The target was a response regulator from an unclassified Cryobacterium.

Target sequence: MARIRIIEDNPLNMKLATLLVSRAGHSTLGAVDAESGLLLARNKLPDLILMDIQLPGMNGFELASAIRAAEPPGTRMPIMAMTASAGPGDAEHSRIAGMNEYLLRPLHLAKLRTALLKWLPLASEL

Starting minibinder sequence: NNMSPEEKKARVKYLGQRIMKFYLSDDEDFDYEAWLEISKELSRMLAEDEDGEIELVLDKTLIEAINQ

The predicted pose of the binder on its target:
Amino acid sequence: MARIRIIEDNPLNMKLATLLVSRAGHSTLGAVDAESGLLLARNKLPDLILMDIQLPGMNGFELASAIRAAEPPGTRMPIMAMTASAGPGDAEHSRIAGMNEYLLRPLHLAKLRTALLKWLPLASEL
Amino acid sequence: NNMSPEEKKARVKYLGQRIMKFYLSDDEDFDYEAWLEISKELSRMLAEDEDGEIELVLDKTLIEAINQ
């Protein structure tokens, strides 16, 4: 069981992501904006961050960059983006911001499980 | 805005069942426009849903899918 942080401003998308991540066997905490999301990423050392790219104010790329700038030395938390579609330049933007992967909505449960297994270190040790 | 409380509950149940299929299926050829329309309507209804009925419908639909 890993500690997943979900950063999403849309209430329906938050409920759906929370249900799916919980069904994949992980605990969740949610933040509805970038500022509370940054605090959530810094507190209690999450195992993975799942965030919407399109957040009001500081977008998901800016938030990922802020998380990377604040990371303790020797740590690099997995950051996954959620998006409805991959826009022009989004792959380059996500790489520059330090994101590890992105997931297209709707978040299929099987695809979500596969992506979590890829980036959560406990699963890779088996 | 002319929907009765009973009609609203039935609509939420119907849309919840439909939207969960998009999230529980591995179908690569999903109907994007249908998903987008359902997402928009459920998002609007959730903004009006102070009792958490949408969450309960999604939970029940998820449980049914797992019991198959």

All structures and binding changes described here were computed predictions, not measurements.

For the Y23G+L42K variant, predicted binding deteriorated sharply, and the complex could not be modelled with confidence. Y23, in the binder's first helix, had rested against target L16, L20, P106 and L107 and formed a backbone-to-backbone hydrogen bond with target L109. L42, in the second helix, had covered target L12. Glycine removes the ring and can loosen a helix, while lysine brings a charge to a nonpolar contact. Either could have caused the damage, and the starting sequence remained the working design.

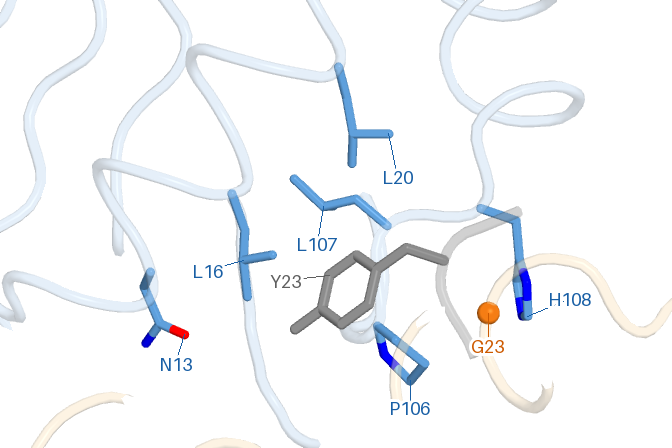
Y23G, with the variant laid onto the earlier pose near target L16, L20, P106 and L107, showing the old side chain in gray, the new in orange and target residues in blue. Here and below, any dashes link polar atoms that lie close in one sampled model; a bond that most other predictions lack is treated as absent in the text.

When S43N+I66V was applied, predicted binding went down steeply. Binder S43, in the second helix, had hydrogen-bonded to target N10, whereas asparagine leaned against target L12 instead. In the third helix, the shorter valine lost the contact I66 had made with target R23. Binder L46 also left target P11, and binder E55 lost its salt bridge to target K15. The losses were widespread and could not be divided between the mutations, so both were dropped.

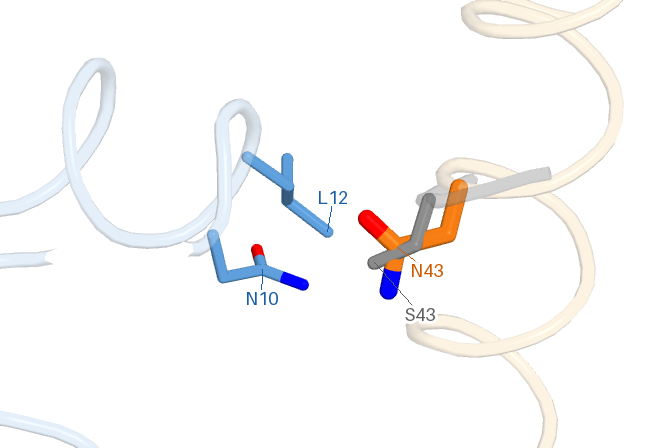
S43N beside target N10 and L12.

The Y14E change seemed to help predicted binding. Neither tyrosine nor glutamate at this first-helix position made steady contact with the target. The gains came in the third helix, where binder D59 formed a salt bridge with target K15 and binder L62 reached target L16. The effect was presumably indirect, perhaps a small shift in how the helices settled. Y14E entered the working design.

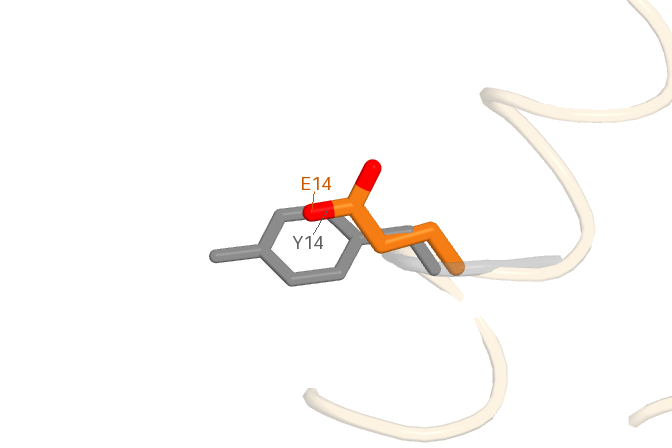
Y14E, with no target residue close enough to be drawn.

The W35Y change hurt binding in the prediction and was not kept. In the binder's second helix, tyrosine lay against target R105 and P106 just as tryptophan had. Binder Y32 gained a hydrogen bond to the backbone of target A84. Binder L62 replaced M20 against target L19, and binder D59 lay less closely along target K15. This mixed exchange did not clearly explain the decline.

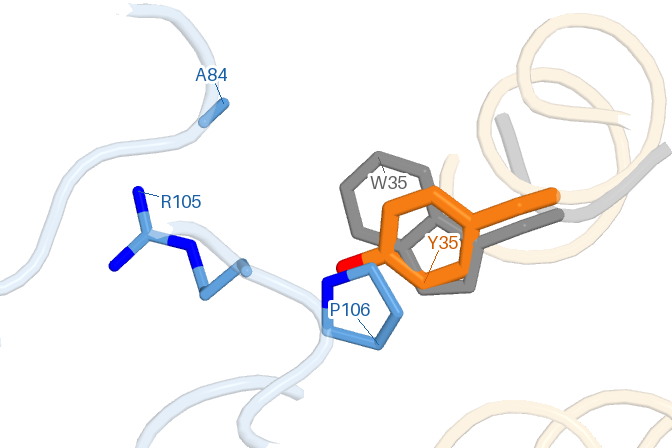
W35Y with target A84, R105 and P106.

In the modelled complex, the L62K variant bound far less favorably than the working design and was discarded. Leucine in the binder's third helix had touched target L16, but lysine found no steady partner. Binder L58 moved against that target leucine, while binder E55 and D59 lost contact with target K15, including the D59 salt bridge. A positive charge probably suited neither the leucine-rich surface nor the nearby target lysine.

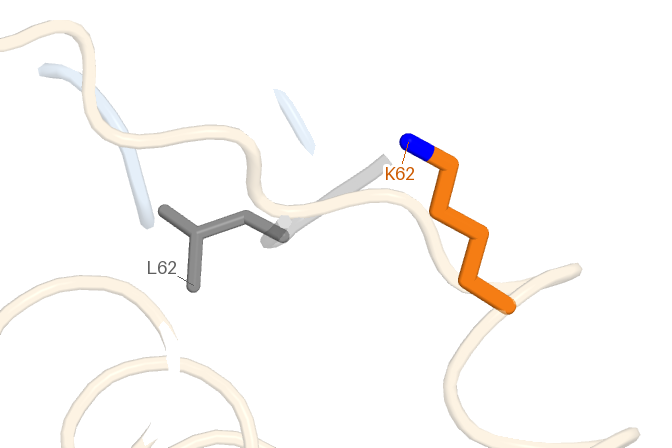
L62K, with the old binder laid onto the new pose and no target residue close enough to be drawn.

The predicted interaction of the Q17R+I63K variant gained strength over the working design. Binder position 17, in the first helix, had no steady target contact before or after, and position 63, in the third, only grazed target L19 in both forms. Nearby, binder L62 gained target L19 as binder M20 lost it, and binder I66 reached target L20. Closer seating of the third helix may have accounted for the gain, though neither mutation could be credited alone. Both joined Y14E in the working design.

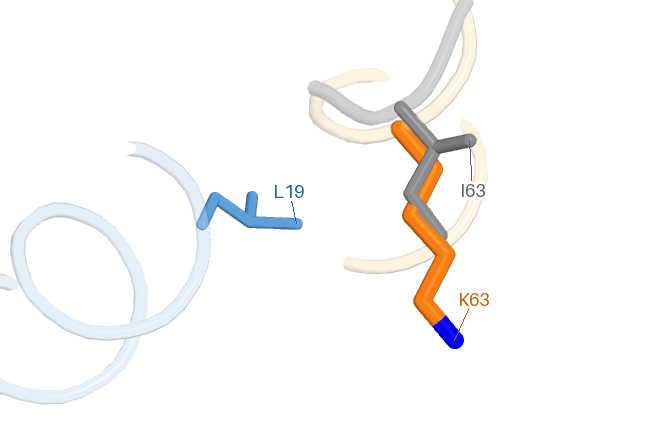
I63K next to target L19.

For the M20F variant, binding probably deteriorated. Methionine in the binder's first helix had only brushed target L16 and L19. Phenylalanine pressed against target L16 and L20, but binder I66 lost its own contact with target L20. The rigid ring may have crowded a patch that the third helix already covered, so M20 stayed.

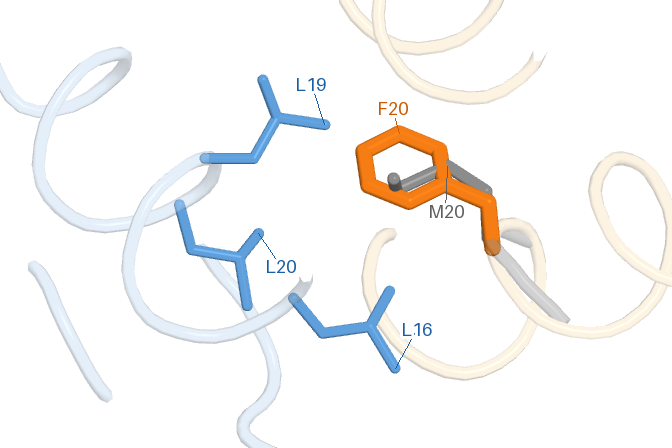
M20F among target L16, L19 and L20.

With K63R applied, predicted binding stayed about flat. Arginine, like lysine, made only glancing contact with target L19. Both are long and positively charged, and this edge position seemed not to distinguish them. The working design retained K63.

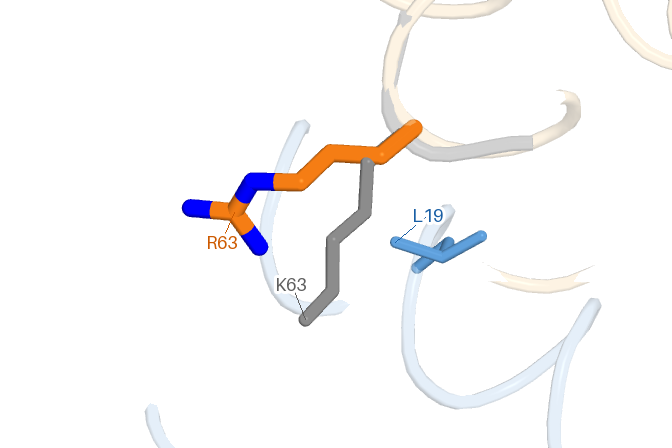
K63R alongside target L19.

The W35I+I66V change seemed to hurt predicted binding and was set aside. Isoleucine at binder position 35 held target P106 but lost R105. Valine at binder position 66 kept target L19 and R23 and added a backbone hydrogen bond to the latter, but lost target L20. Binder F22 and Y32 picked up target H108 and P106, respectively, while binder L46 left target P11. Both smaller side chains covered less of the target, and this variant alone could not show which mattered.

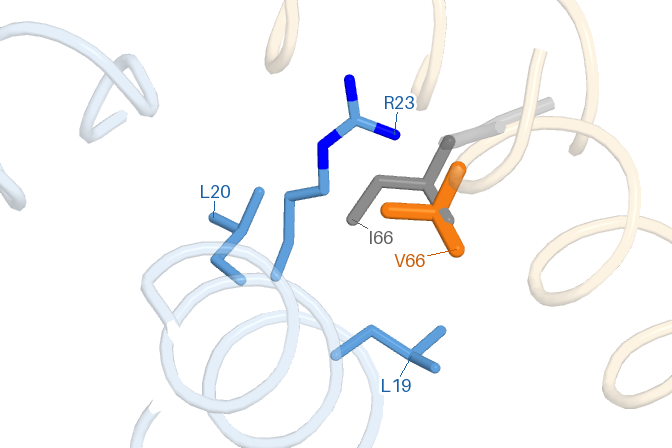
I66V with target L19, L20 and R23.

The W35Y change, now in the background containing Q17R+I63K, was roughly neutral for predicted binding. Tyrosine again preserved the contacts with target R105 and P106, and binder Y32 again bonded to the backbone of target A84. This time nothing was lost elsewhere. A smaller aromatic ring could apparently serve here, depending on the rest of the binder, but it offered no advantage and W35 stayed.

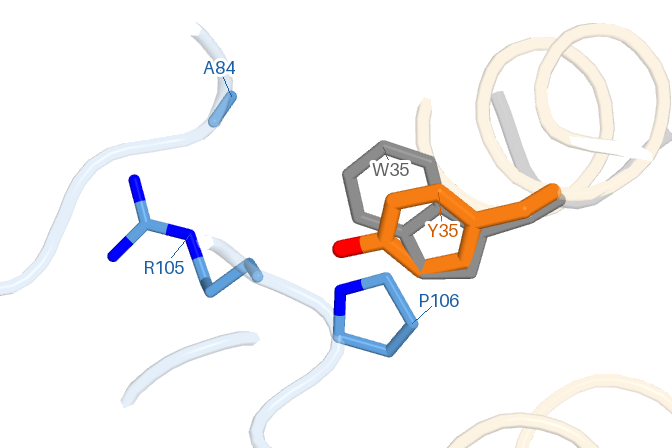
W35Y near target A84, R105 and P106.

In the modelled complex, the F30I+I66V variant bound about as favorably as the working design and was not adopted. Isoleucine in the loop after the binder's first helix maintained the contact F30 had made with target P106. V66 again gave up target L20 and gained the backbone hydrogen bond to target R23. The links from binder S43 to target N10 and from binder L46 to target P11 also disappeared, at little apparent cost. Tolerance of V66 here suggested that W35I had been the greater liability in the earlier pair.

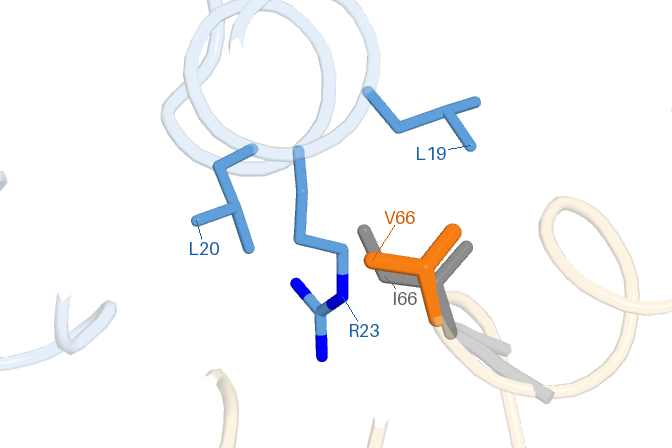
I66V facing target L19, L20 and R23.

The predicted interaction of the Y32R variant kept about the strength of the working design. Tyrosine in the binder's second helix had only skimmed target A84, whereas arginine hydrogen-bonded to the backbone of target A84 and R105. Such bonds may merely replace bonds to water, and they require a flexible side chain to hold still, which could explain the lack of gain. Y32 was retained.

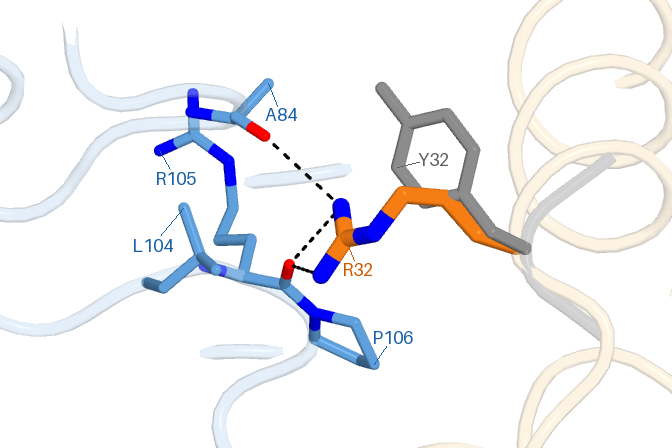
Y32R with target A84, L104, R105 and P106.

For the W35V variant, binding probably deteriorated, and the mutation was dropped. Like isoleucine, valine touched target P106 but not R105. Binder F30 also lost target P106, although binder F22 gained target H108. As a single mutation, this gave clearer evidence that position 35 favored a broad ring able to span both the proline and the arginine. Valine's poor fit in helices may also have contributed.

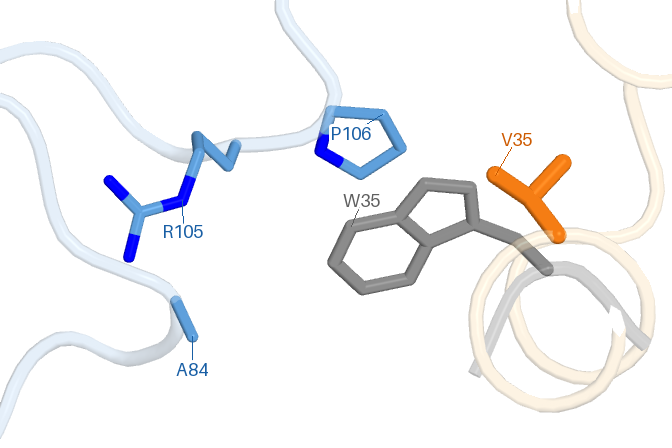
W35V beside target A84, R105 and P106.

When D59L was applied, predicted binding stayed about level. Leucine in the binder's third helix gave up the salt bridge to target K15 and only lightly touched that residue and target L19. Binder K63 moved against target L19, and binder L46 lost target K15. The bridge thus appeared dispensable, perhaps because binder E55 still supplied a negative partner. D59 stayed in the working design.

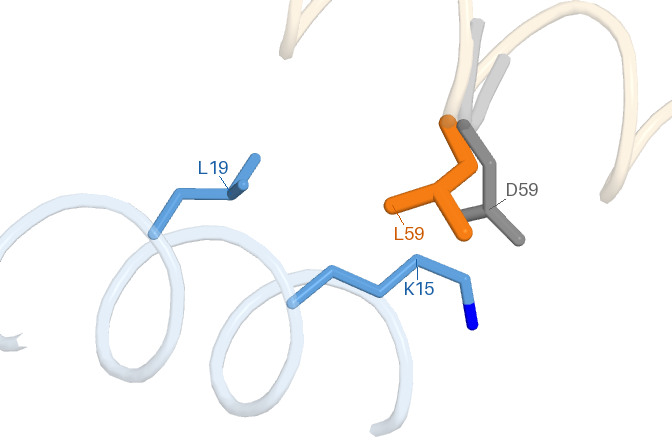
D59L near target K15 and L19.

The I19E+I66W change seemed to hurt predicted binding and was not carried forward. Glutamate in the binder's first helix still touched target L16, but put a charge where isoleucine had offered a nonpolar surface. Tryptophan at binder position 66 contacted target R23, including through a backbone hydrogen bond, yet lost target L19 and L20. New contacts from binder Y32 and W35 to target A84 did not compensate. Either mutation could have spoiled the fit to the target's leucines.

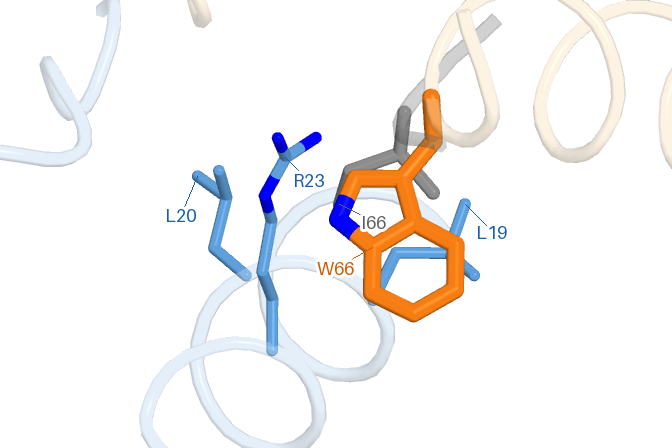
I66W with target L19, L20 and R23.

The S43Y change was essentially neutral for predicted binding and was not kept. Tyrosine exchanged the binder serine's hydrogen bond to target N10 for close contact with target N10 and P11. The position evidently had room for a ring, whose surface may have offset the missing bond. Loss of that bond alone was therefore an unlikely explanation for the steep decline with S43N+I66V.

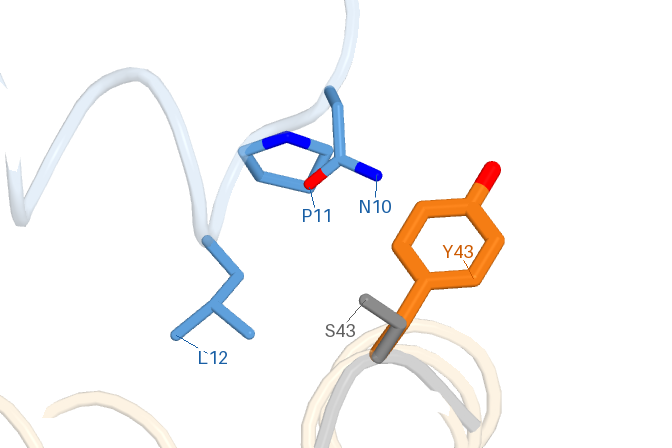
S43Y by target N10, P11 and L12.

In the modelled complex, the F30Y+E55D variant bound about as favorably as the working design, which was left unchanged. Tyrosine in the binder's loop kept a ring against target P106. The shorter aspartate in the third helix preserved the salt bridge to target K15 but no longer lay along its side chain. Binder L58 and L62 closed in on that lysine, and binder K63 on target L19. Both conservative substitutions seemed to preserve the chemistry that mattered.

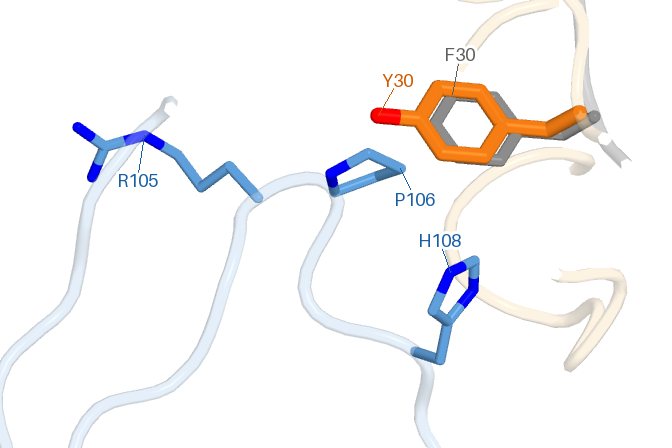
F30Y with target R105, P106 and H108.

The predicted interaction of the F22K variant lost strength against the working design, so F22 stayed. Lysine in the binder's first helix kept the backbone hydrogen bond to target H108 but lost the contact with target P106, and binder L46 slipped off target P11. Aromatic rings sit well against proline, and a flexible, charged chain was probably a poor substitute.

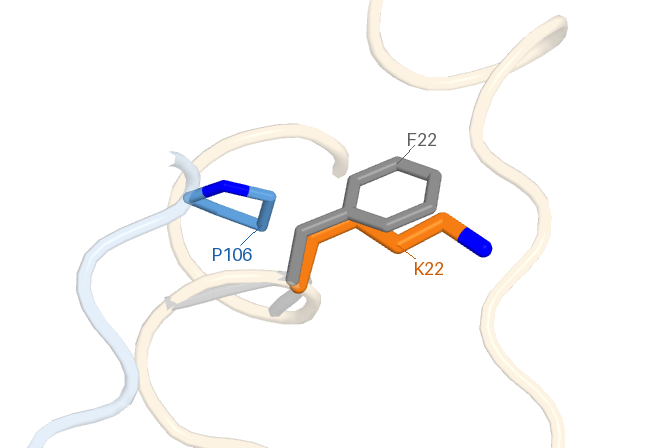
F22K next to target P106.

For the L58M variant, binding probably persisted about unchanged. Leucine and methionine in the binder's third helix both made only marginal contact with target L12 and K15. Swapping one nonpolar side chain for another seemed to matter little there, and L58 was retained.

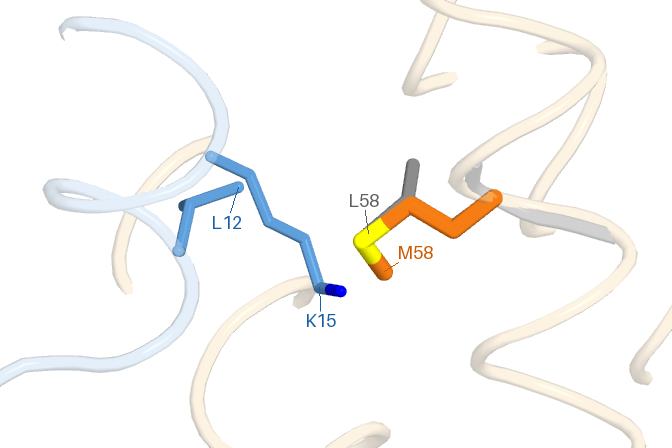
L58M near target L12 and K15.

The best design overall carried Y14E+Q17R+I63K. It had a confidently modelled interface and was predicted to bind far better than the starting binder.

Final sequence: NNMSPEEKKARVKELGRRIMKFYLSDDEDFDYEAWLEISKELSRMLAEDEDGEIELVLDKTLKEAINQ

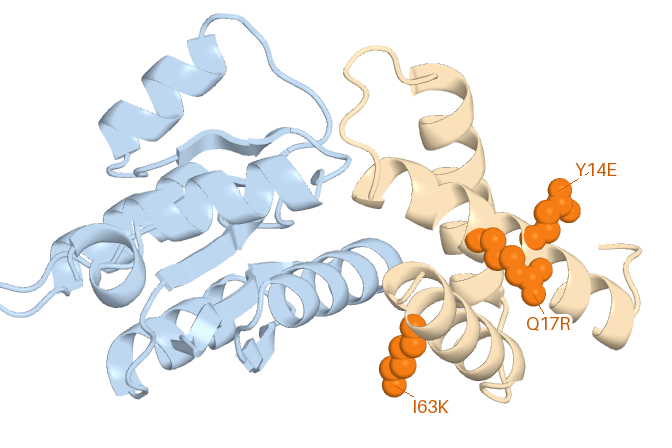
The whole final complex, with the target in pale blue, the binder in pale orange and the side chains that differ from the start as orange spheres.

Taken together, the predictions favored nonpolar coverage of two neighboring target surfaces. At target R105 and P106, they preferred aromatic binder residues: phenylalanine over lysine at 22, and tryptophan, or in one background tyrosine, at 35. Binder position 30 accepted isoleucine or tyrosine in paired mutations. Binder Y23 linked this surface to target L16 and L20, and backbone hydrogen bonds from binder F22, Y23 and S25 held target H108 and L109. Along the target helix bearing L12, L16, L19 and L20, the favored design placed aliphatic side chains at binder positions 19, 42, 46, 62 and 66. Support was most direct for L62, since I19, Y23, L42 and I66 were changed only in pairs and L46 never was.

Target K15 was met by acidic binder residues at 55 and 59, although D59 was replaceable and extra hydrogen bonds from position 32 brought no predicted gain. The predictions argued against lysine at binder positions 22 and 62, small branched residues at 35 and phenylalanine at 20, with Y23G+L42K, S43N+I66V and I19E+I66W disfavored as pairs. They favored keeping the nonpolar contacts intact and placing new charges at the edge of the interface or away from it, as at binder positions 14, 17 and 63, where the benefit appeared to be indirect.